# Editing an antibody Fv against a Thoeris anti-defense 2-like protein

The target is a bacterial Thoeris anti-defense 2-like domain-containing protein.

Target sequence: MTFEEILPEIKQGKKAIRQGWGGSELYIFEVQQPVEAGEAVTPYFLIRTKETPALSMFQPTVCDILADDWRLVD

Starting Fv, numbered sequentially along each chain: VH: DVQLVESGGGLVQPGGSRKLSCAASGFTFFSYAMHWVRQAPEKGLEWVAYIKADSSKTYYADTVKGRFTISRDNPKNTLFLQMTSLRSEDTAMYYCARFGVPYTKSGPVEHVWGAGTTVTVSS VL: DIQLTQSPASLAVSLGQRVTISCRASESLDVDGLRNLQWYQQKPGQPPKLLIYAASRLASGVPARFSGSGSGTDFSLNIHPVEEDDIAMYFCQQSLKFPYTFGGGTKLEIK

Predicted structure:
């Protein structure tokens, strides 16, 4: 799947991965309605990895956006 | 068909240098992380190095750290392993590999290996 | 580094029998429901071929007579029924942490 094709699925709360990552990456997902100190925050992506800490911000590179090897996680 | 073809092996003196190449075809090479794995004659497999698709991360086995450098030329669909300060224990078949990811709904994971190139370190 | 111990180192069986190969890891290979263990088959003069990934999932084109099981530190590859084409070396491999590591291998022969 391209990023354009998988993005709607991620927005529905599904987890996604690129087939080409081949390292510690497990999946990305969207934090859909984040709140900080009682205030709404705009949505953002997190990535879960096999590393410590396991969660960090995911900012797609141009390579990620142009990739066609996106897949849904089981 | 997805294919990986290694080259650049041969006989090398101890302390010498050699650069291995891996030509990739049949897939979008610049989208994939790549690995080198080696196998000494009649022995097991040893993972050697990893490089992320954009080259922003590399990892090495401790046995080669500081002596081997993994790199890639994405426009030319080519992976490299620069080897220096070669030792007799580096004698092996060297494979380049593309490993798949385990969590997908799109079907079975695919791992792709080249046929390998032999490096022999001998005086 | 994560050590993988395979057993047995070699075995010979008759066609049609069941084979079980064990792989034990020095630490758990489980993360977030993923079991980070692969099984490979290697025939002489060939690169390794993926049989099983994520401990129990069949790779593309691999016959269903191969199966994988286990979790945590203890994993098994099962072959049933054994066929002539299964004469090979078998390796387990962990993908939890760099450096990735392999088991010492198991040689399967037919009597």
């Amino acid at each position: 799947m391209t990023f354009e094709e998988i993005l709607p699925e991620i927005k529905q709360g599904k987890k996604a991965i690129r087939q080409g990552w081949g390292g510690s990456e497990l999946y990305i997902f969207e934090v859909q309605q984040p709140v900080e100190a009682g205030e709404a925050v705009t949505p953002y992506f997190l990535i879960r990895t096999k590393e410590t800490p396991a969660l960090s911000m995911f900012q797609p590179t141009v390579c990620d956006i142009l990739a066609d090897d996106w897949r849904l996680v089981d | 068909d997805v294919q990986l073809v290694e080259s650049g092996g041969g006989l090398v003196q101890p302390g010498g240098s050699r650069k291995l190449s891996c030509a990739a075809s049949g897939f979008t090479f610049f989208s994939y992380a790549m690995h080198w794995v080696r196998q000494a004659p009649e022995k097991g497999l040893e993972w050697v190095a990893y490089i992320k698709a954009d080259s922003s991360k590399t990892y090495y086995a401790d046995t080669v750290k500081g002596r081997f450098t993994i790199s890639r030329d994405n426009p030319k669909n080519t992976l490299f392993l620069q080897m220096t300060s070669l030792r007799s224990e580096d004698t092996a078949m060297y494979y380049c590999a593309r490993f798949g990811v385990p969590y997908t709904k799109s079907g079975p994971v695919e791992h792709v290996w080249g046929a390998g190139t032999t490096v022999t370190v001998s005086s | 580094d994560i050590q993988l111990t395979q057993s047995p180192a070699s075995l010979a069986v008759s066609l049609g029998q069941r084979v079980t190969i064990s792989c034990r890891a020095s630490e758990s290979l489980d993360v977030d429901g993923l079991r980070n263990l692969q099984w490979y088959q290697q025939k002489p003069g060939q690169p390794p071929k993926l049989l099983i990934y994520a401990a129990s999932r069949l790779a593309s084109g691999v016959p269903a007579r191969f199966s994988g099981s286990g979790s945590g530190t203890d994993f098994s590859l099962n072959i049933h029924p054994v066929e002539e084409d299964d004469i090979a070396m078998y390796f387990c491999q962990q993908s939890l942490k760099f450096p990735y590591t392999f088991g010492g291998g198991t040689k399967l022969e037919i009597k």

Every structure and binding effect described here is computed rather than measured.

## VH S106Y + VL S95E

The starting Fv, our first reference, has no reliable placement on the target, so we cannot assign contacts to VH Ser106 or VL Ser95. With both edits in place, predicted engagement is worse. The variant also lacks a settled pose, leaving no structural explanation, and is dropped.

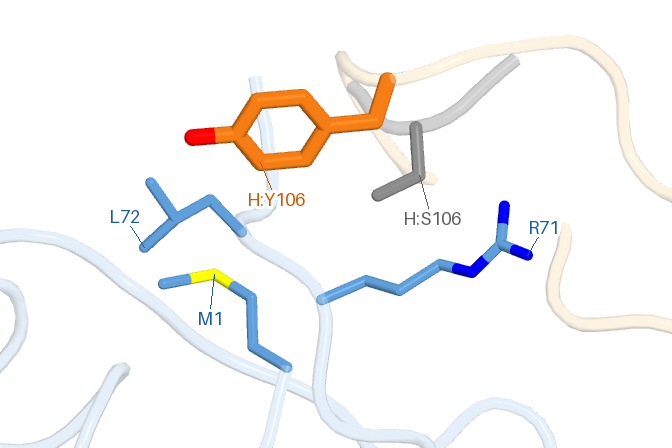
VH S106Y near target Arg71 and Leu72, with the old side chain gray, the new one orange and target residues blue. Dashes in these pictures mark polar contacts in a single prediction; some don't hold up in repeat predictions, and the text doesn't count them.

## VH V101P + VH T104I

Both edits fall in CDR-H3, where Val101 and Thr104 have no definable partners. Predicted binding stays about where it was. The pose remains too uncertain to interpret, and the reference stands.

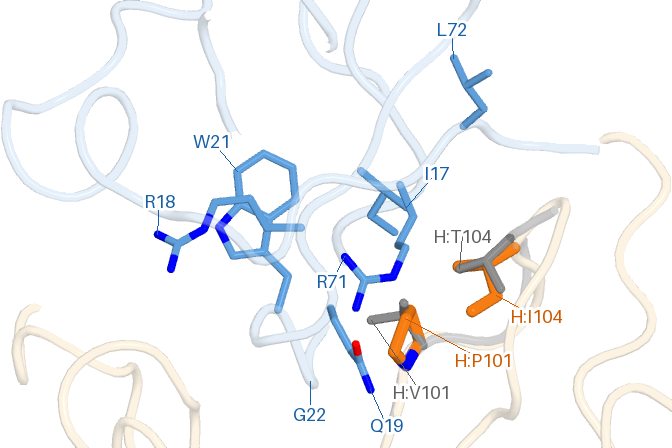
VH V101P and T104I beside target Ile17, Gln19, Trp21 and Arg71.

## VH Y103N + VL L96A

These edits shrink VH Tyr103 in CDR-H3 and VL Leu96 in CDR-L3, neither with assignable contacts. The variant is predicted to engage the target more strongly and becomes the reference.

A pose now emerges: VH Asn103 brushes target Leu72, Val73 and Asp74, and VL Ala96 just reaches target Lys50. Removing bulk may let the loops settle, though either edit could be responsible.

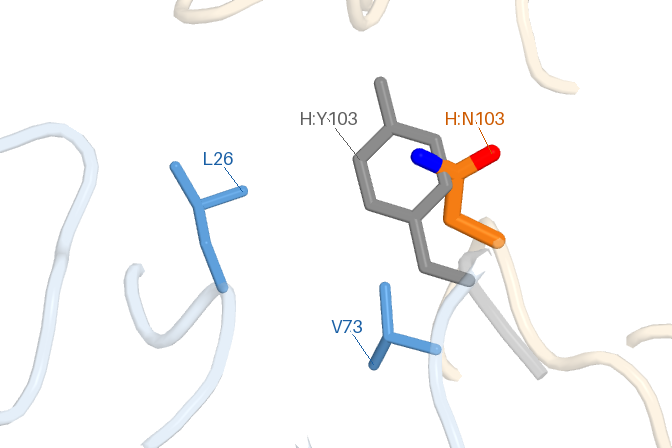
VH Y103N beside target Leu26 and Val73.

## VH F30S + VH T104I

VH Phe30 in CDR-H1 has no consistent partner, while VH Thr104 rests against target Arg71. This variant is a keeper, with better predicted binding, and both edits carry forward.

VH Ser30 also stays clear, VH Ile104 keeps the Arg71 contact, and VH Asn103 gains a hydrogen bond to the backbone of target Leu26. Once the loop is seated, isoleucine may better suit the arginine's aliphatic stem, but its contribution is not isolated.

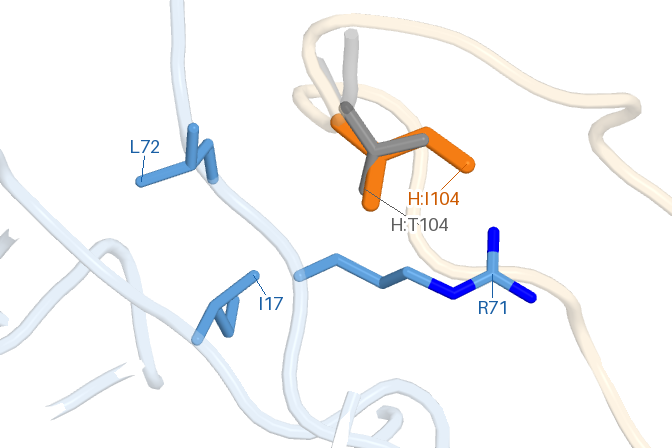
VH T104I with target Ile17, Arg71 and Leu72.

## VH V101P + VL S95D + VL Y100W

VH Val101 lies against target Ile17 and Gln19. In CDR-L3, VL Ser95 hydrogen-bonds through its backbone to target Lys50, and VL Tyr100 grazes target Gly22 and Gly23. If you make all three edits, predicted binding goes up, giving a new reference.

VH Pro101 keeps valine's contacts, VL Asp95 adds a salt bridge to Lys50, and VL Trp100 settles onto Gly23. VH Ser31 gains a hydrogen bond to target Arg18, and VH Ile104 and Lys105 pick up target Gln19 and Val73, respectively, although VH Tyr50 loses its bond to the target's Trp21 backbone. Charge pairing, a broader ring and a stiffer loop could each contribute.

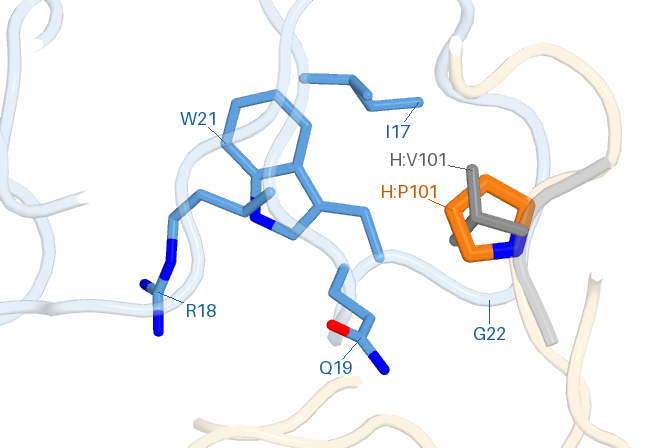
VH V101P with target Ile17, Gln19 and Trp21.

## VL L34F

VL Leu34 in CDR-L1 makes only glancing contact with target Leu26 and Lys50. With phenylalanine there, the complex is expected to be less stable, so leucine stays.

The ring reaches target Leu26, Tyr27 and Val73, but VH Ile104 comes off target Gln19. The added bulk may gain local packing at the expense of the overall fit.

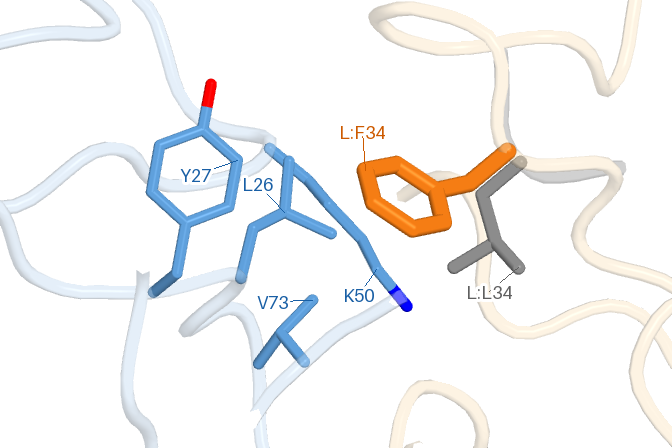
VL L34F among target Leu26, Tyr27, Lys50 and Val73.

## VL N36F

VL Asn36, also in CDR-L1, lies against target Lys50 and hydrogen-bonds to it. With N36F in place, modelled engagement is worse, and the reference holds.

Phenylalanine contacts target Leu26 and Lys50 but cannot supply the hydrogen bond, a likely cost beside a charged amine. VL Asp32 gains packing against target Tyr27, while VL Val31 loses Lys50 and VH Ser31 loses its bond to target Arg18.

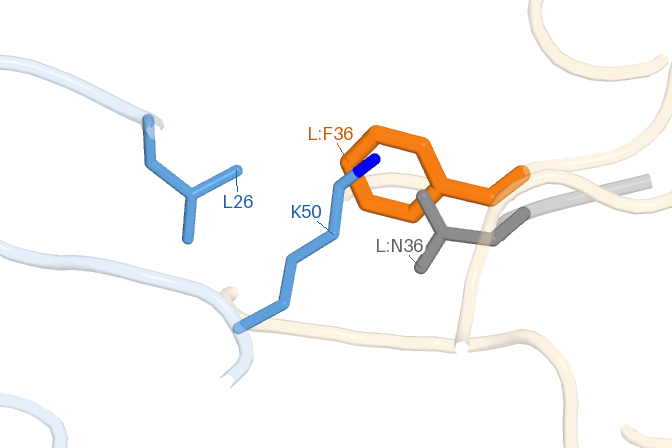
VL N36F beside target Leu26 and Lys50.

## VH V109P + VH H111N + VL L34F

VH Val109 and His111 in CDR-H3 have no persistent target contacts, and VL Leu34 skims target Leu26 and Lys50. Predicted binding stays roughly put, so nothing carries forward.

VL Phe34 again meets target Leu26, Tyr27 and Val73, while both new VH residues remain off the interface. Since L34F alone is unfavorable, one or both VH edits probably compensate indirectly.

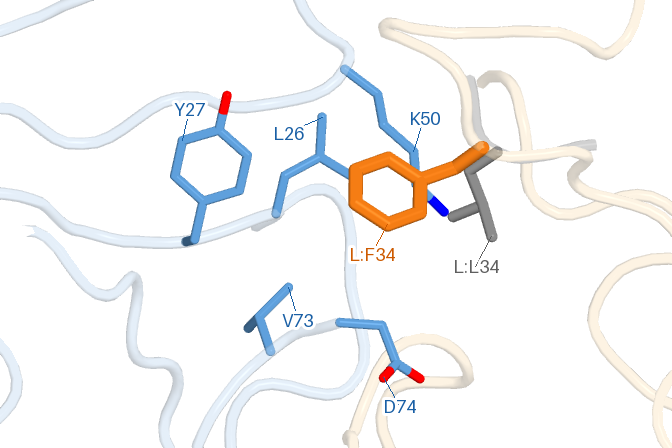
VL L34F with target Leu26, Tyr27 and Val73.

## VH H111N

Here VH His111, which has no regular target partner, changes alone. The variant is predicted to engage about as strongly as the reference and is not kept. Asparagine finds no partner either, which points to VH V109P as the likelier compensation in the preceding variant.

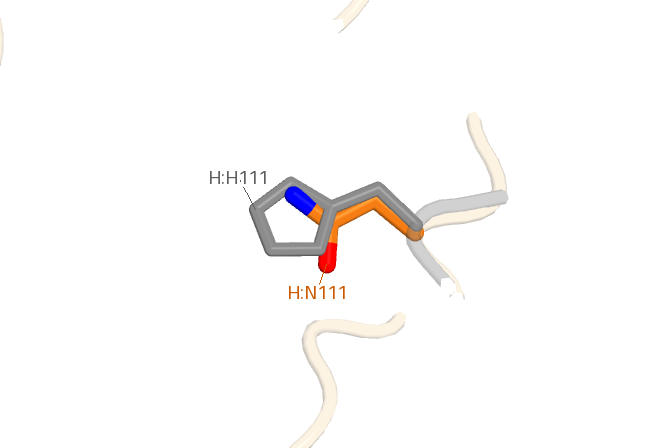
VH H111N, with no target residue close enough to draw.

## VH V109P + VL L34F + VL N36F

VH Val109 is off the interface, VL Leu34 touches it lightly, and VL Asn36 hydrogen-bonds to target Lys50. The prediction is essentially no gain, no loss, and the reference stays.

VL Phe34 contacts target Tyr27, Val73 and Asp74, and VL Phe36 contacts Leu26 and Lys50 without the hydrogen bond. VH Pro109 grazes target Gln19, while neighboring VH Glu110 gains packing and a backbone hydrogen bond there, plus a salt bridge to target Arg71. These CDR-H3 gains may offset the cost of the rings.

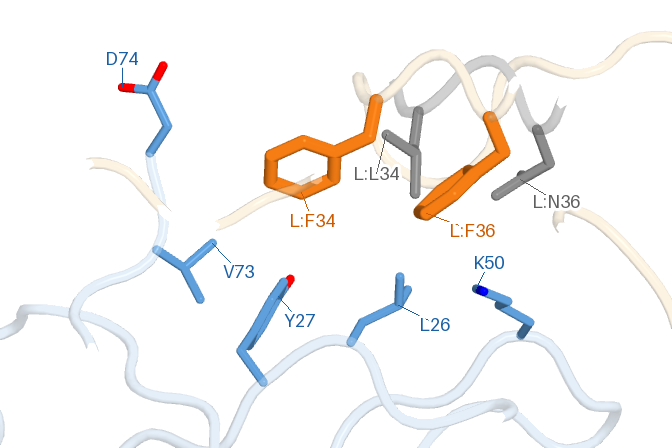
VL L34F and N36F with target Leu26, Tyr27, Lys50, Val73 and Asp74.

## VH Y32T + VH Y50T + VH K105Y

VH Tyr32 in CDR-H1 covers target Gln19 and Gly20, and VH Tyr50 in CDR-H2 covers Gly23. VH Lys105 runs along target Leu72 to Asp74, pairing backbones with Leu72. If you make these edits, predicted binding falls sharply, and the variant is dropped.

VH Thr32 hardly reaches Gly20, VH Thr50 loses contact, and VH Tyr105 retains only Val73 and Asp74. Hydrogen bonds from VH Ser31, His35 and Tyr59 also disappear. Loosening all three VH loops probably outweighs a new salt bridge from VH Lys52 to target Glu25.

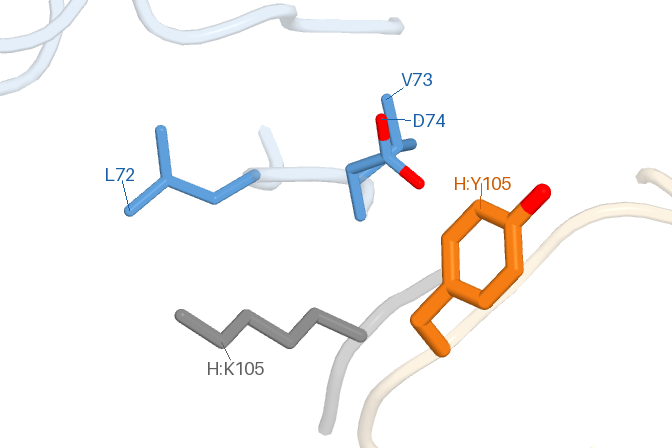
VH K105Y alongside target Leu72, Val73 and Asp74.

## VH A33G + VL D32E

VH Ala33 pairs backbones with target Gly20 and touches Gly22. VL Asp32 hydrogen-bonds to target Tyr27 and forms a salt bridge with Arg48. With both edits, the complex is expected to be less stable, so neither is kept.

VH Gly33 preserves the backbone bond but loses Gly22. VL Glu32 keeps the salt bridge and reaches target Leu26, but gives up Tyr27. Despite new contacts elsewhere, the missing methyl, the longer acid or both seem to fit less well.

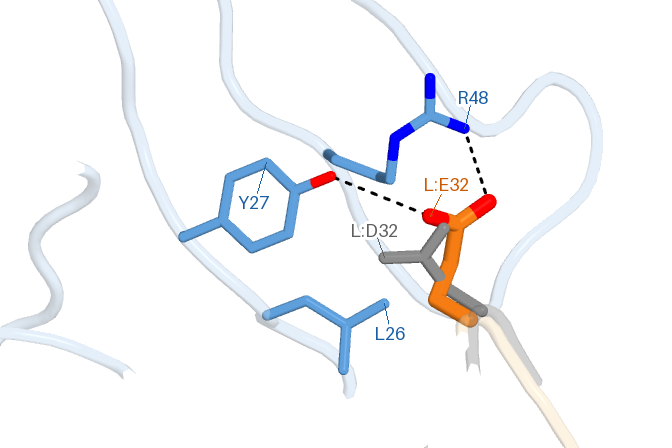
VL D32E with target Leu26, Tyr27 and Arg48.

## VL L34F + VL N36F

This pair replaces VL Leu34, lightly touching target Leu26 and Lys50, and VL Asn36, bonded to that lysine. With both rings in place, predicted engagement is worse, and the reference stands.

The rings cover target Leu26, Tyr27, Lys50 and Val73, but the asparagine's bond is gone, VH Ser31 loses target Arg18, and VH Ile104 loses target Gln19. The same pair breaks even alongside VH V109P, again suggesting that the proline helps.

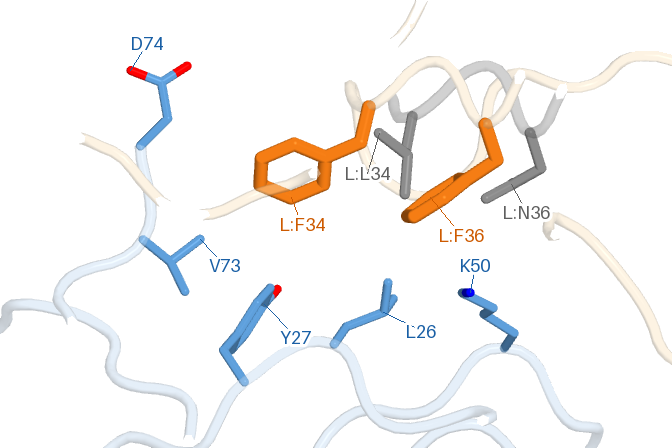
VL L34F and N36F among target Leu26, Tyr27, Lys50 and Val73.

## VH Y32R + VL D95S + VL F98L

VH Tyr32 lies over target Gln19 and Gly20, VL Asp95 pairs with target Lys50, and VL Phe98 rests on target Gly23. Predicted binding goes down steeply, and the edits are discarded.

VH Arg32 only skims the tyrosine's partners, VL Ser95 keeps the backbone bond without the salt bridge, and VL Leu98 loses contact. VL Asn36 also loses its packing against Lys50. Removing two rings and a charge pair plausibly explains the drop, though their shares cannot be separated.

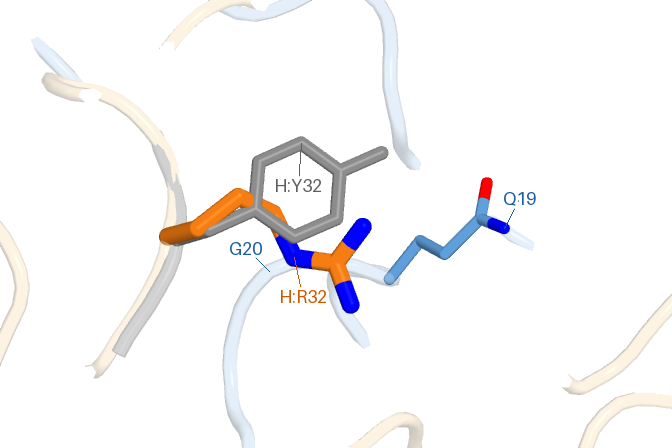
VH Y32R beside target Gln19 and Gly20.

## VH V109P

VH Val109, with no lasting target contact, now changes alone. The variant is predicted to engage the target more strongly and becomes the reference.

Proline makes no lasting contact either, but VH Tyr32 and Glu110 both gain hydrogen bonds to target Gln19, while VH Lys105 comes off target Val73. Restricting the backbone probably holds CDR-H3 in a shape that presents nearby residues better.

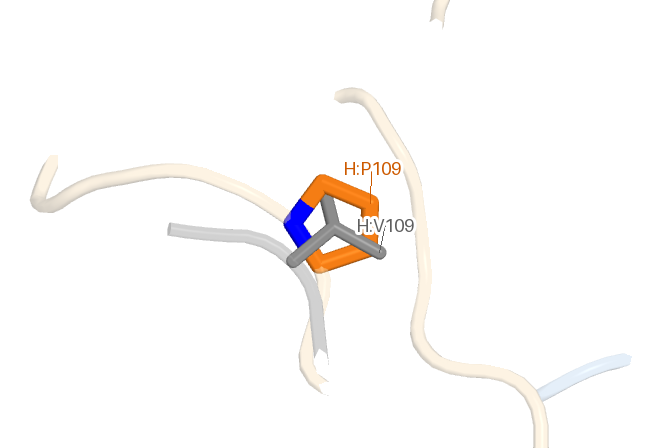
VH V109P, with no target residue near enough to show.

## VH I104T + VL A96L

VH Ile104 contacts target Gln19 and Arg71, and VL Ala96 just reaches target Lys50; both revert to their starting residues. This variant is one to drop, with far worse predicted binding.

VH Thr104 keeps Arg71 but loses Gln19, and VL Leu96 presses against Lys50. CDR-H3 gains other contacts, but VH Ser31 and Tyr32 lose their hydrogen bonds and VH Ala33 leaves target Gly22. Reduced hydrophobic packing, crowding at the lysine or both may unseat CDR-H1.

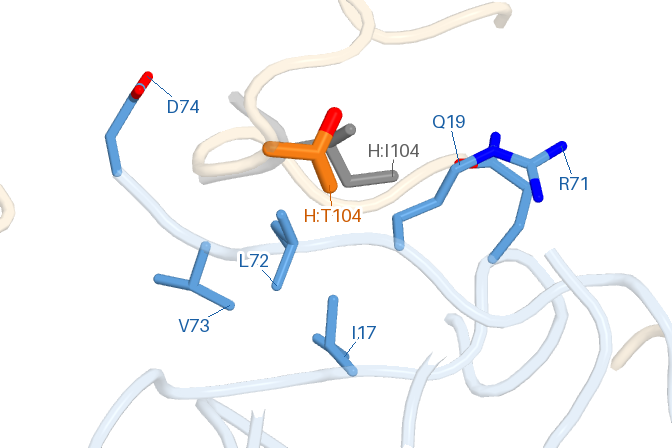
VH I104T with target Ile17, Gln19 and Arg71.

## VH Y32F + VH Y50N

VH Tyr32 covers target Gln19 and Gly20 and now hydrogen-bonds to Gln19, while VH Tyr50 lies on target Gly23. If you make both edits, predicted binding goes down, so the tyrosines stay.

VH Phe32 preserves the packing but lacks the bonding hydroxyl, and VH Asn50 loses contact. Either loss could account for the decline, which comes despite a salt bridge from VH Lys52 to target Glu25.

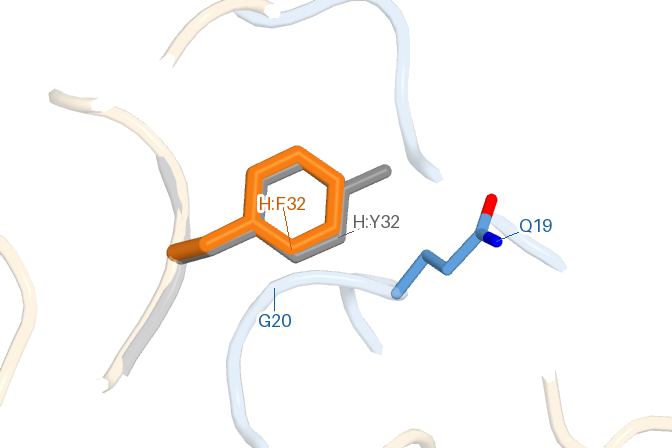
VH Y32F beside target Gln19 and Gly20.

## VH H35D + VH N103R + VL V31L

VH His35 and Asn103 hydrogen-bond to the target backbone at Gly22 and Leu26, respectively, and the asparagine also contacts Val73 and Asp74. VL Val31 leans on target Lys50. With these edits, the complex is expected to be less stable, and the reference holds.

VH Arg103 keeps Val73 and the backbone pairing with Asp74, and VL Leu31 keeps Lys50. The bonds to Gly22 and Leu26 vanish, however, along with further CDR-H1 contacts, which likely explains the loss.

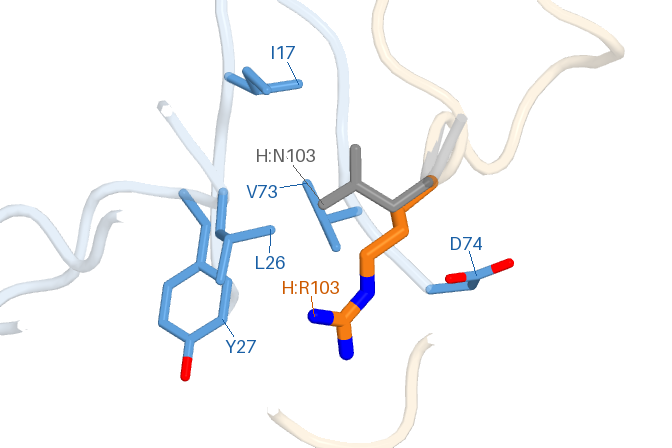
VH N103R among target Leu26, Tyr27, Val73 and Asp74.

## The resulting Fv and what the target favors

The best design carries VH F30S + V101P + Y103N + T104I + V109P and VL S95D + L96A + Y100W. It has a confidently modelled interface and far better predicted binding than the start.

Final Fv: VH: DVQLVESGGGLVQPGGSRKLSCAASGFTFSSYAMHWVRQAPEKGLEWVAYIKADSSKTYYADTVKGRFTISRDNPKNTLFLQMTSLRSEDTAMYYCARFGPPNIKSGPPEHVWGAGTTVTVSS VL: DIQLTQSPASLAVSLGQRVTISCRASESLDVDGLRNLQWYQQKPGQPPKLLIYAASRLASGVPARFSGSGSGTDFSLNIHPVEEDDIAMYFCQQDAKFPWTFGGGTKLEIK

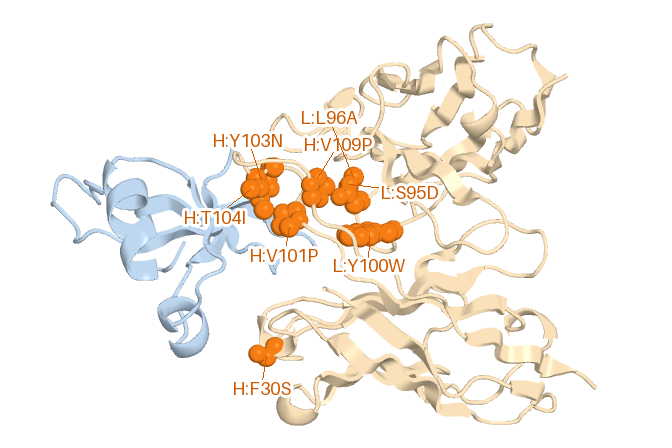
The final complex, with the target pale blue, the binder pale orange and side chains that differ from the start as orange spheres.

The predictions favor aromatic rings over the target's glycine-rich loop, from Gln19 to Gly23, where exposed backbone suits flat side chains: VH Tyr32 and Tyr50, and VL Phe98 and Trp100. Small VH Ala33 and polar VH His35 add hydrogen bonds to that backbone.

In CDR-H3, they favor compact, polar VH Asn103, hydrophobic VH Ile104, and VH Lys105 pairing backbones with the target's C-terminal stretch. Prolines at VH 101 and 109 probably shape this loop, though only V109P shows a benefit in isolation.

Target Lys50 appears best served by polar VL Asn36 and acidic VL Asp95, with small VL Ala96 alongside. The short acid VL Asp32 suits target Tyr27 and Arg48, while basic VH Lys57 and VL Arg57 pair with target Glu51 and Asp74, respectively.

The predictions argue against phenylalanine at VL 34 or 36, and against combinations that strip rings from the glycine-rich loop or sacrifice hydrogen bonds to the target's backbone. Extra contact at one position is a poor guide when the other loops lose their fit.